# Side-chain swaps in a minibinder against fission yeast adenylate cyclase

The starting design was a 93-residue minibinder that laid its first two helices against the guanylate cyclase domain of Schizosaccharomyces pombe adenylate cyclase.

Target sequence: AMVFTDIKNSTLLWERHPIAMRSAIKTHNTIMRRQLRATGGYEVKTEGDAFMVCFQTVPAALLWCFSVQLQLLSADWPNEIVESVQGRLVLGSKNEVLYRGLSVRIGVNYGVTVSELDPITRRMDYYGPVVNRTSRVV

Starting design: QSIIDRFTDALAEELAEIADPESLSLLEDAGKLLLQHNNVEKAKKIVEAYAKAFKKNPTPASRSQGLQLANAFKKDPKFKGIGEDLEKAINAQ

In silico complex, binder last:
Amino acid sequence: AMVFTDIKNSTLLWERHPIAMRSAIKTHNTIMRRQLRATGGYEVKTEGDAFMVCFQTVPAALLWCFSVQLQLLSADWPNEIVESVQGRLVLGSKNEVLYRGLSVRIGVNYGVTVSELDPITRRMDYYGPVVNRTSRVV
Amino acid sequence: QSIIDRFTDALAEELAEIADPESLSLLEDAGKLLLQHNNVEKAKKIVEAYAKAFKKNPTPASRSQGLQLANAFKKDPKFKGIGEDLEKAINAQ
């Protein structure tokens, strides 16, 4: 399974709060990578705040997505981020927390596993057969 | 429905259907994370998925894991009922 992530409104947040965003990105990347190790995922590529990661199974990918979203909501974000329109606390109709801090978009592709992509030749094919089946969750 | 709700629902459905030892271990991990993050409502969904998966594929290892998870929930008053429900479901098998 392939998973793609990026931070919603990151360009605007960088423009308005560059120092706070440096700290927020470190927190975000730490959560992403720590949980990747915990779930046995593989970091294929990272461009800025966009992660491309692989898992051998769909359940492992879902656990990673679940875990990072929980930890992102509860992370210690800079005040400038959580006081911004983009990062402020948003509650749902049942008072559940929907958004707080950096909001991360996630797409999940239920296709090729990490073991099928592990040969050097298979890694070179990452952009061909897998990305066309990515699902987005926001 | 929140992003957490969508992933919780997807995780619960997928893992309860597979019901192999790895799926039960992943449900235990999800439950522990929800306990750690004080999320009572989603913990209930994960426990129900564990009980459903355990019923389909009961093993001594998953029984022990399920009872350990139940005991962890029972130590927190907000999760005590969920822990007791899991323990009851496991002991019924």
């Amino acid at each position: 399974a392939m998973v793609f992530t990026d931070i919603k409104n990151s360009t605007l947040l960088w423009e308005r709060h560059p120092i706070a965003m440096r700290s927020a990105i470190k927190t975000h990347n730490t959560i992403m990578r720590r949980q990747l190790r915990a779930t046995g995922g593989y970091e294929v590529k990272t461009e800025g705040d966009a992660f491309m990661v692989c898992f051998q199974t769909v359940p492992a990918a879902l656990l990673w997505c679940f875990s990072v979203q929980l930890q992102l909501l509860s992370a210690d974000w800079p005040n400038e981020i959580v006081e911004s329109v983009q990062g402020r606390l948003v509650l749902g109709s049942k008072n559940e927390v929907l958004y707080r801090g950096l909001s991360v978009r996630i797409g999940v592709n239920y296709g090729v596993t990490v073991s099928e992509l592990d040969p050097i030749t298979r890694r070179m094919d990452y952009y061909g057969p897998v990305v066309n089946r990515t699902s987005r969750v926001v | 429905q929140s992003i957490i709700d969508r992933f919780t629902d997807a995780l619960a459905e997928e893992l309860a259907e597979i019901a192999d030892p790895e799926s039960l271990s992943l449900l235990e991990d999800a439950g522990k994370l929800l306990l750690q993050h004080n999320n009572v409502e989603k913990a209930k969904k994960i426990v129900e998925a564990y009980a459903k998966a355990f019923k389909k594929n009961p093993t001594p290892a998953s029984r022990s894991q399920g009872l350990q998870l139940a005991n962890a929930f029972k130590k927190d008053p907000k999760f005590k009922g969920i822990g007791e429900d899991l323990e009851k479901a496991i002991n019924a098998q």

All structures and effects on binding described here were predicted by a model, and none was measured in the laboratory.

The binder covered a largely hydrophobic helical face of the target, running from Pro59 to Ser74. From binder helix 1, Ile4, Phe7 and Leu11 lay among target Leu62, Phe66, Gln69 and Leu70. From helix 2, Ala30, Leu33 and Leu34 converged on target Phe66.

## Helix 1 and the neighbouring face of helix 2

The first mutant changed phenylalanine 7 to isoleucine and threonine 8 to arginine. Phe7 had nestled among target Leu62, Cys65, Phe66, Gln69 and Ile106, while Thr8 grazed Phe66. The mutant was predicted to bind about as well as the start, which remained the current lead. It adopted a different pose, with Ile7 against target Arg133 and Thr134 and Arg8 hydrogen bonded to Gln69 and the Leu98 backbone, so the tie said little about isoleucine in the original pocket.

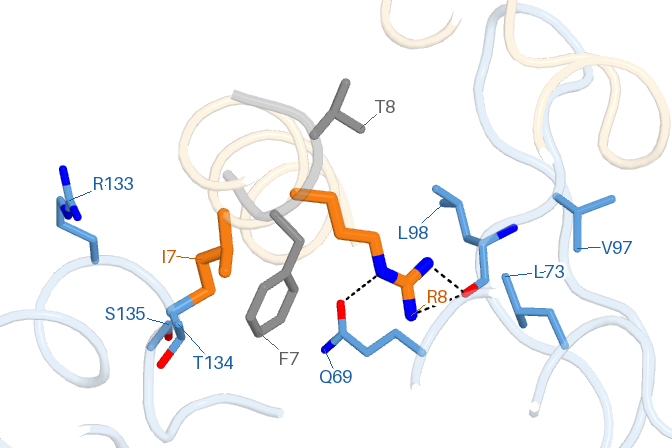
Phenylalanine 7 to isoleucine and threonine 8 to arginine, with the old binder overlaid on the new pose, old side chains gray, new ones orange, and target residues including Gln69, Leu98 and Arg133 blue. Throughout, dashed lines are the polar contacts of just the one model drawn; only those that persist from model to model count as bonds in the text.

Isoleucine 3, which touched target Gln69 and Val138, was swapped to asparagine. The modelled complex appeared more stable, and this mutant became the current lead. Asn3 kept both contacts and added a hydrogen bond to the backbone of target Val104. That bond, unavailable to a hydrocarbon side chain, probably explained the gain.

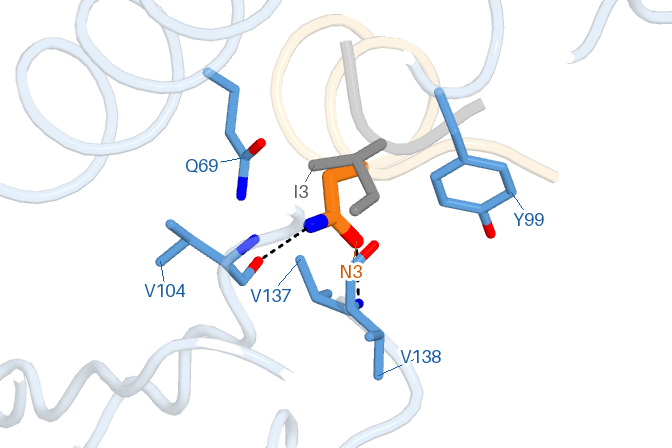
Isoleucine 3 to asparagine, with target Gln69, Val104 and Val138.

The next mutant changed arginine 6 to tryptophan and alanine 10 to serine. Arg6 had brushed target Tyr127 and Val137, and Ala10 rested on Leu62. Predictions suggested that it might well bind less tightly than the current lead. Trp6 reached target Pro129 and Val131 and Ser10 stayed on Leu62, but binder Asn3 lost its bond to target Val104. Either swap could have unsettled helix 1.

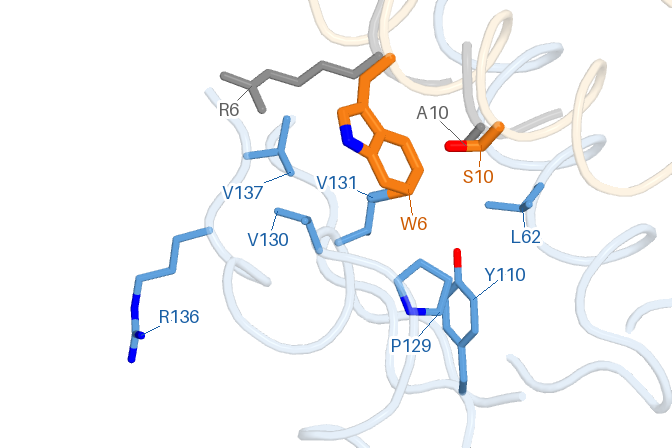
Arginine 6 to tryptophan and alanine 10 to serine, with target Leu62, Pro129 and Val131.

Asparagine 3 to leucine was paired with leucine 34 to tyrosine. Asn3 had bonded to target Val104, and Leu34 lay against Phe66. Predicted binding was far weaker than the current lead's, and the binder could not be placed reliably. Leucine cannot make the side-chain hydrogen bond, and tyrosine may have crowded the interface, but their effects were not separated.

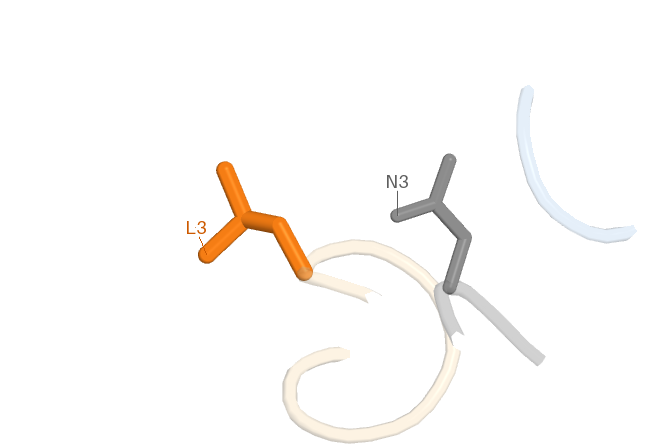
Asparagine 3 to leucine, with the old binder overlaid on the new pose and no target residue near enough to draw.

Phenylalanine 7 to methionine altered the side chain seated among target Leu62, Cys65, Phe66, Gln69, Ile106 and Val108. The computed complex appeared less stable than that of the current lead. Met7 reached target Tyr127 but left Leu62, Ile106 and Val108, and the bond from binder Asn3 to Val104 disappeared. The flexible chain probably filled this pocket less fully than the ring.

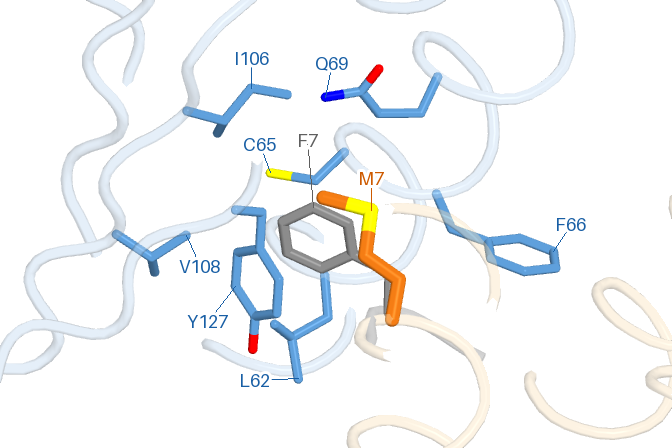
Phenylalanine 7 to methionine, with target Cys65, Phe66, Ile106 and Tyr127.

Another mutant combined arginine 6 to glutamate with alanine 30 to tyrosine. Arg6 had only skimmed target Tyr127 and Val137, whereas Ala30 sat on Phe66. This mutant was expected to bind far less tightly than the current lead. No dependable arrangement emerged, so contacts could not show whether the charge reversal or the added bulk was responsible.

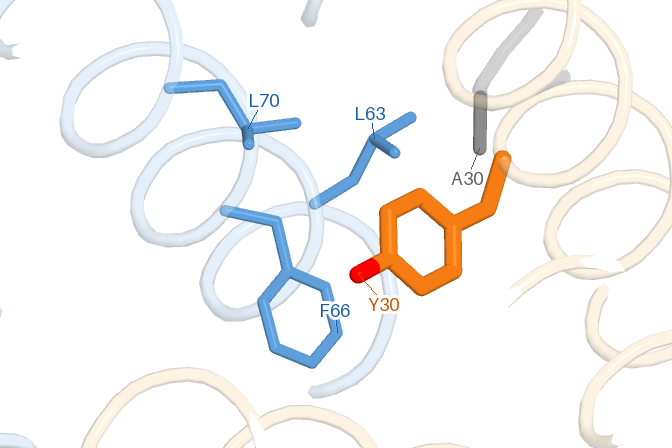
Alanine 30 to tyrosine, with target Leu63, Phe66 and Leu70.

## Along the target helix from Leu63 to Ser74

Histidine 37 in helix 2, which touched target Leu70 and hydrogen bonded to Ser74, was swapped to threonine. Predicted binding was about the same, and the current lead was retained. Thr37 only grazed Leu70, while binder Ile4 and Glu14 gained contacts with target Phe66 and Pro59, respectively. The Ser74 bond thus seemed dispensable.

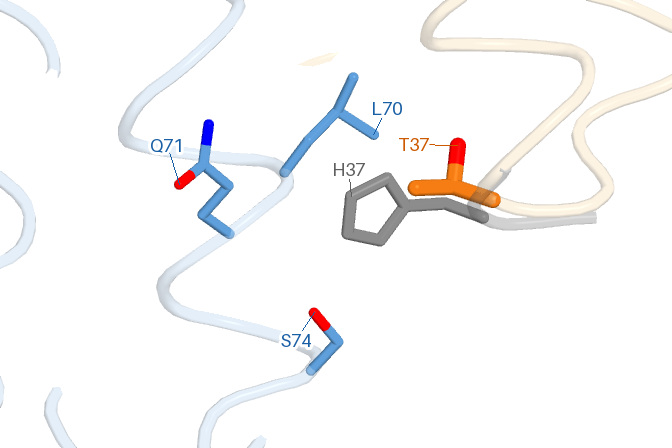
Histidine 37 to threonine, with target Leu70, Gln71 and Ser74.

Threonine 8 to tyrosine came with glutamate 41 to glutamine. Thr8 had lightly touched target Phe66, and Glu41 in helix 3 formed a salt bridge with target Lys94. The modelled complex appeared less stable than the current lead's. Tyr8 leaned on Phe66, the uncharged Gln41 had no lasting partner, and binder Asn3 lost its Val104 bond. Disturbance of helix 1 may have contributed, though neither swap was tested alone.

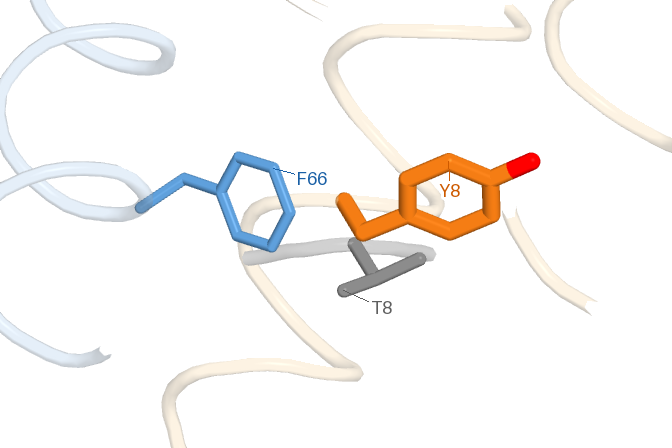
Threonine 8 to tyrosine, with target Phe66.

Isoleucine 4 to leucine was combined with aspartate 29 to lysine. Ile4 had contacted target Gln69, Leu70 and Leu73, while Asp29 in helix 2 scarcely reached Leu63. The mutant was predicted to bind far more tightly and became the current lead. Leu4 added target Phe66 to its contacts and Lys29 settled against Leu63, although the salt bridge from binder Glu41 was lost. Leucine's different branching and lysine's long hydrocarbon stem may both have suited this hydrophobic face, but neither could be credited alone.

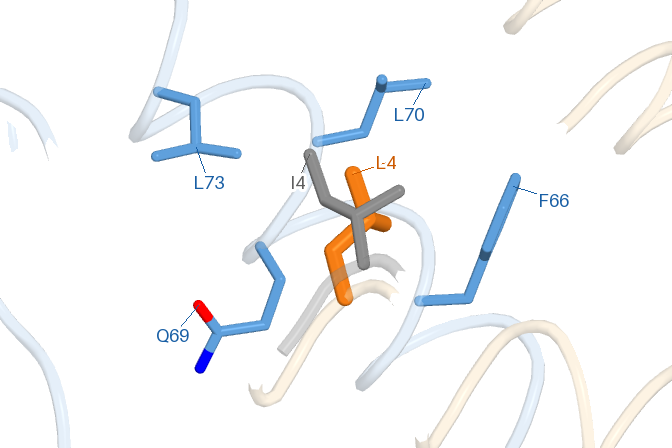
Isoleucine 4 to leucine, with target Phe66, Gln69, Leu70 and Leu73.

Histidine 37, now against target Leu70 and Gln71 and bonded to Ser74, was swapped to leucine. Computed binding was weaker than the current lead's. Leu37 kept the packing but lost the hydrogen bond. Because threonine had lost that bond without penalty, a preference for a polar residue at this edge seemed the likelier explanation.

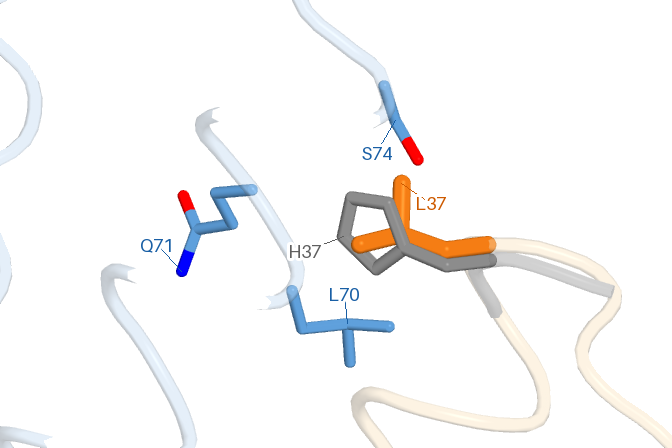
Histidine 37 to leucine, with target Leu70, Gln71 and Ser74.

Alanine 30 to tyrosine was then made alone, replacing the methyl group that faced target Phe66. The predicted complex appeared far less stable than the current lead's. The binder again lacked a reliable placement, so this swap sufficed to disrupt the model, presumably because there was no room for a ring.

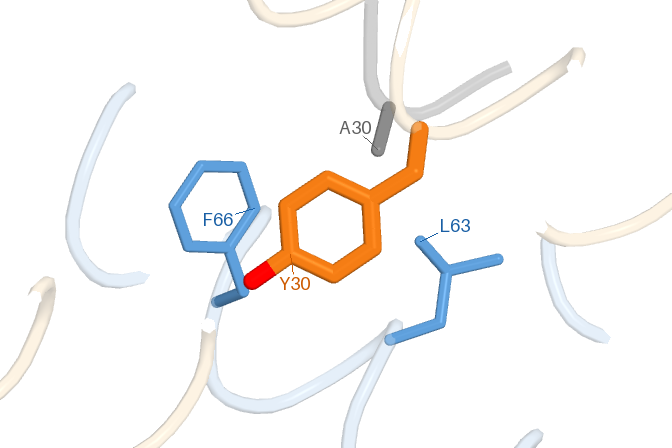
Alanine 30 to tyrosine, with target Leu63 and Phe66.

## The pocket beside target Cys65 and the interface edges

Phenylalanine 7 to methionine returned alongside glutamate 41 to tryptophan. Phe7 had filled its pocket up to target Ile106 and Val108, while Glu41 made marginal contact with Lys94 and Glu96. By prediction, this mutant might well bind as tightly as the current lead, and it was not carried forward. The pose shifted, placing Met7 on target Cys65, Phe66 and Val137, and Trp41 on Lys94 and Glu96. These and new contacts at the binder's N-terminus may have offset the missing phenylalanine.

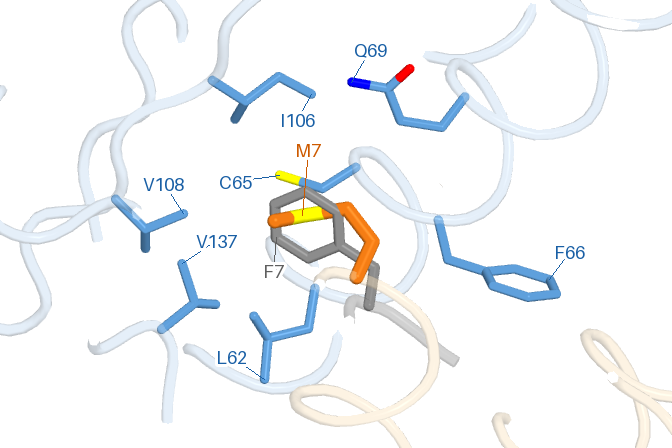
Phenylalanine 7 to methionine, with target Cys65, Phe66 and Val137.

In helix 2, leucine 26 to alanine accompanied leucine 33 to methionine. Leu26 had touched target Pro59 and Leu63, and Leu33 touched Ser67. Predicted binding was tighter, making this mutant the current lead. In a shifted pose, Ala26 kept Leu63, Met33 spanned target Ser67, Leu70 and Gln71, and binder Glu22 hydrogen bonded to target Thr57. Less bulk at one position and more reach at the other may together have let the helix resettle.

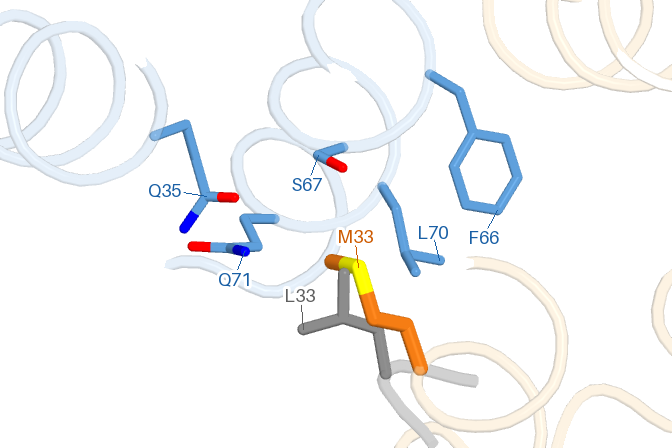
Leucine 33 to methionine, with target Ser67, Leu70 and Gln71.

Phenylalanine 7 to glutamate was paired with glutamate 22 to threonine. Phe7 had contacted target Cys65, Phe66, Ile106 and Val108, while Glu22 bonded to Thr57 and touched Pro59. The modelled complex appeared about as stable as that of the current lead, which was kept. Glu7 stayed against Cys65 and Phe66 and hydrogen bonded to target Tyr126 and Tyr127, whereas Thr22 retained only Pro59. The new polar bonds possibly compensated for lost hydrophobic packing.

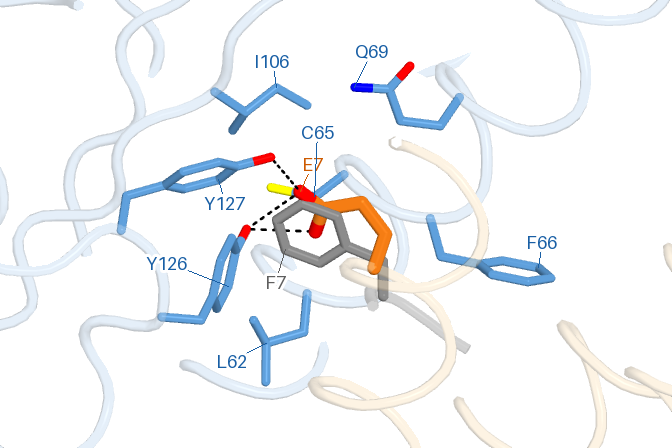
Phenylalanine 7 to glutamate, with target Cys65, Phe66, Tyr126 and Tyr127.

## The whole interface

The best design carried Asn3, Leu4, Ala26, Lys29 and Met33. Its interface was modelled with confidence, and it was predicted to bind far better than the start.

Final design: QSNLDRFTDALAEELAEIADPESLSALEKAGKMLLQHNNVEKAKKIVEAYAKAFKKNPTPASRSQGLQLANAFKKDPKFKGIGEDLEKAINAQ

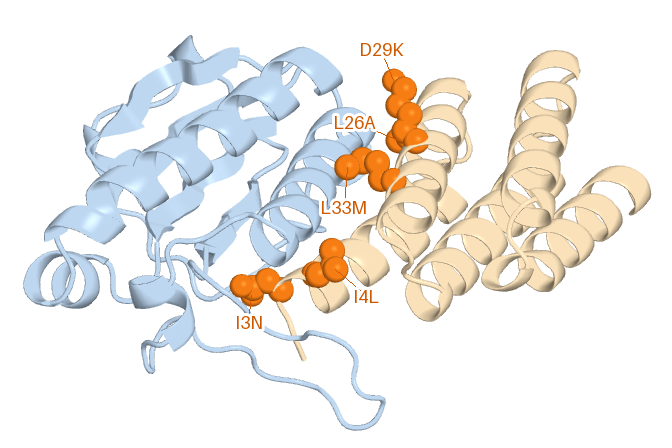
The final complex, with the target pale blue, the binder pale orange and side chains that differ from the start as orange spheres.

The predictions favored hydrophobic coverage of target Leu62, Phe66 and Leu70, supplied by binder Leu4, Phe7, Leu11 and Leu34, with a small residue at position 30. They also favored Leu4 with Lys29 and Ala26 with Met33, each supported only as a pair. At the edges they preferred polar side chains: asparagine at position 3, able to bond to the target backbone, and histidine or threonine at 37. Phenylalanine was never bettered at position 7, although replacements matched it when accompanied by a second swap and rearranged contacts.

The clearest swap to avoid was tyrosine at position 30, followed by leucine at 37 and methionine alone at 7. The predictions also disfavored Trp6 with Ser10, Tyr8 with Gln41 and, most strongly among these pairs, Leu3 with Tyr34.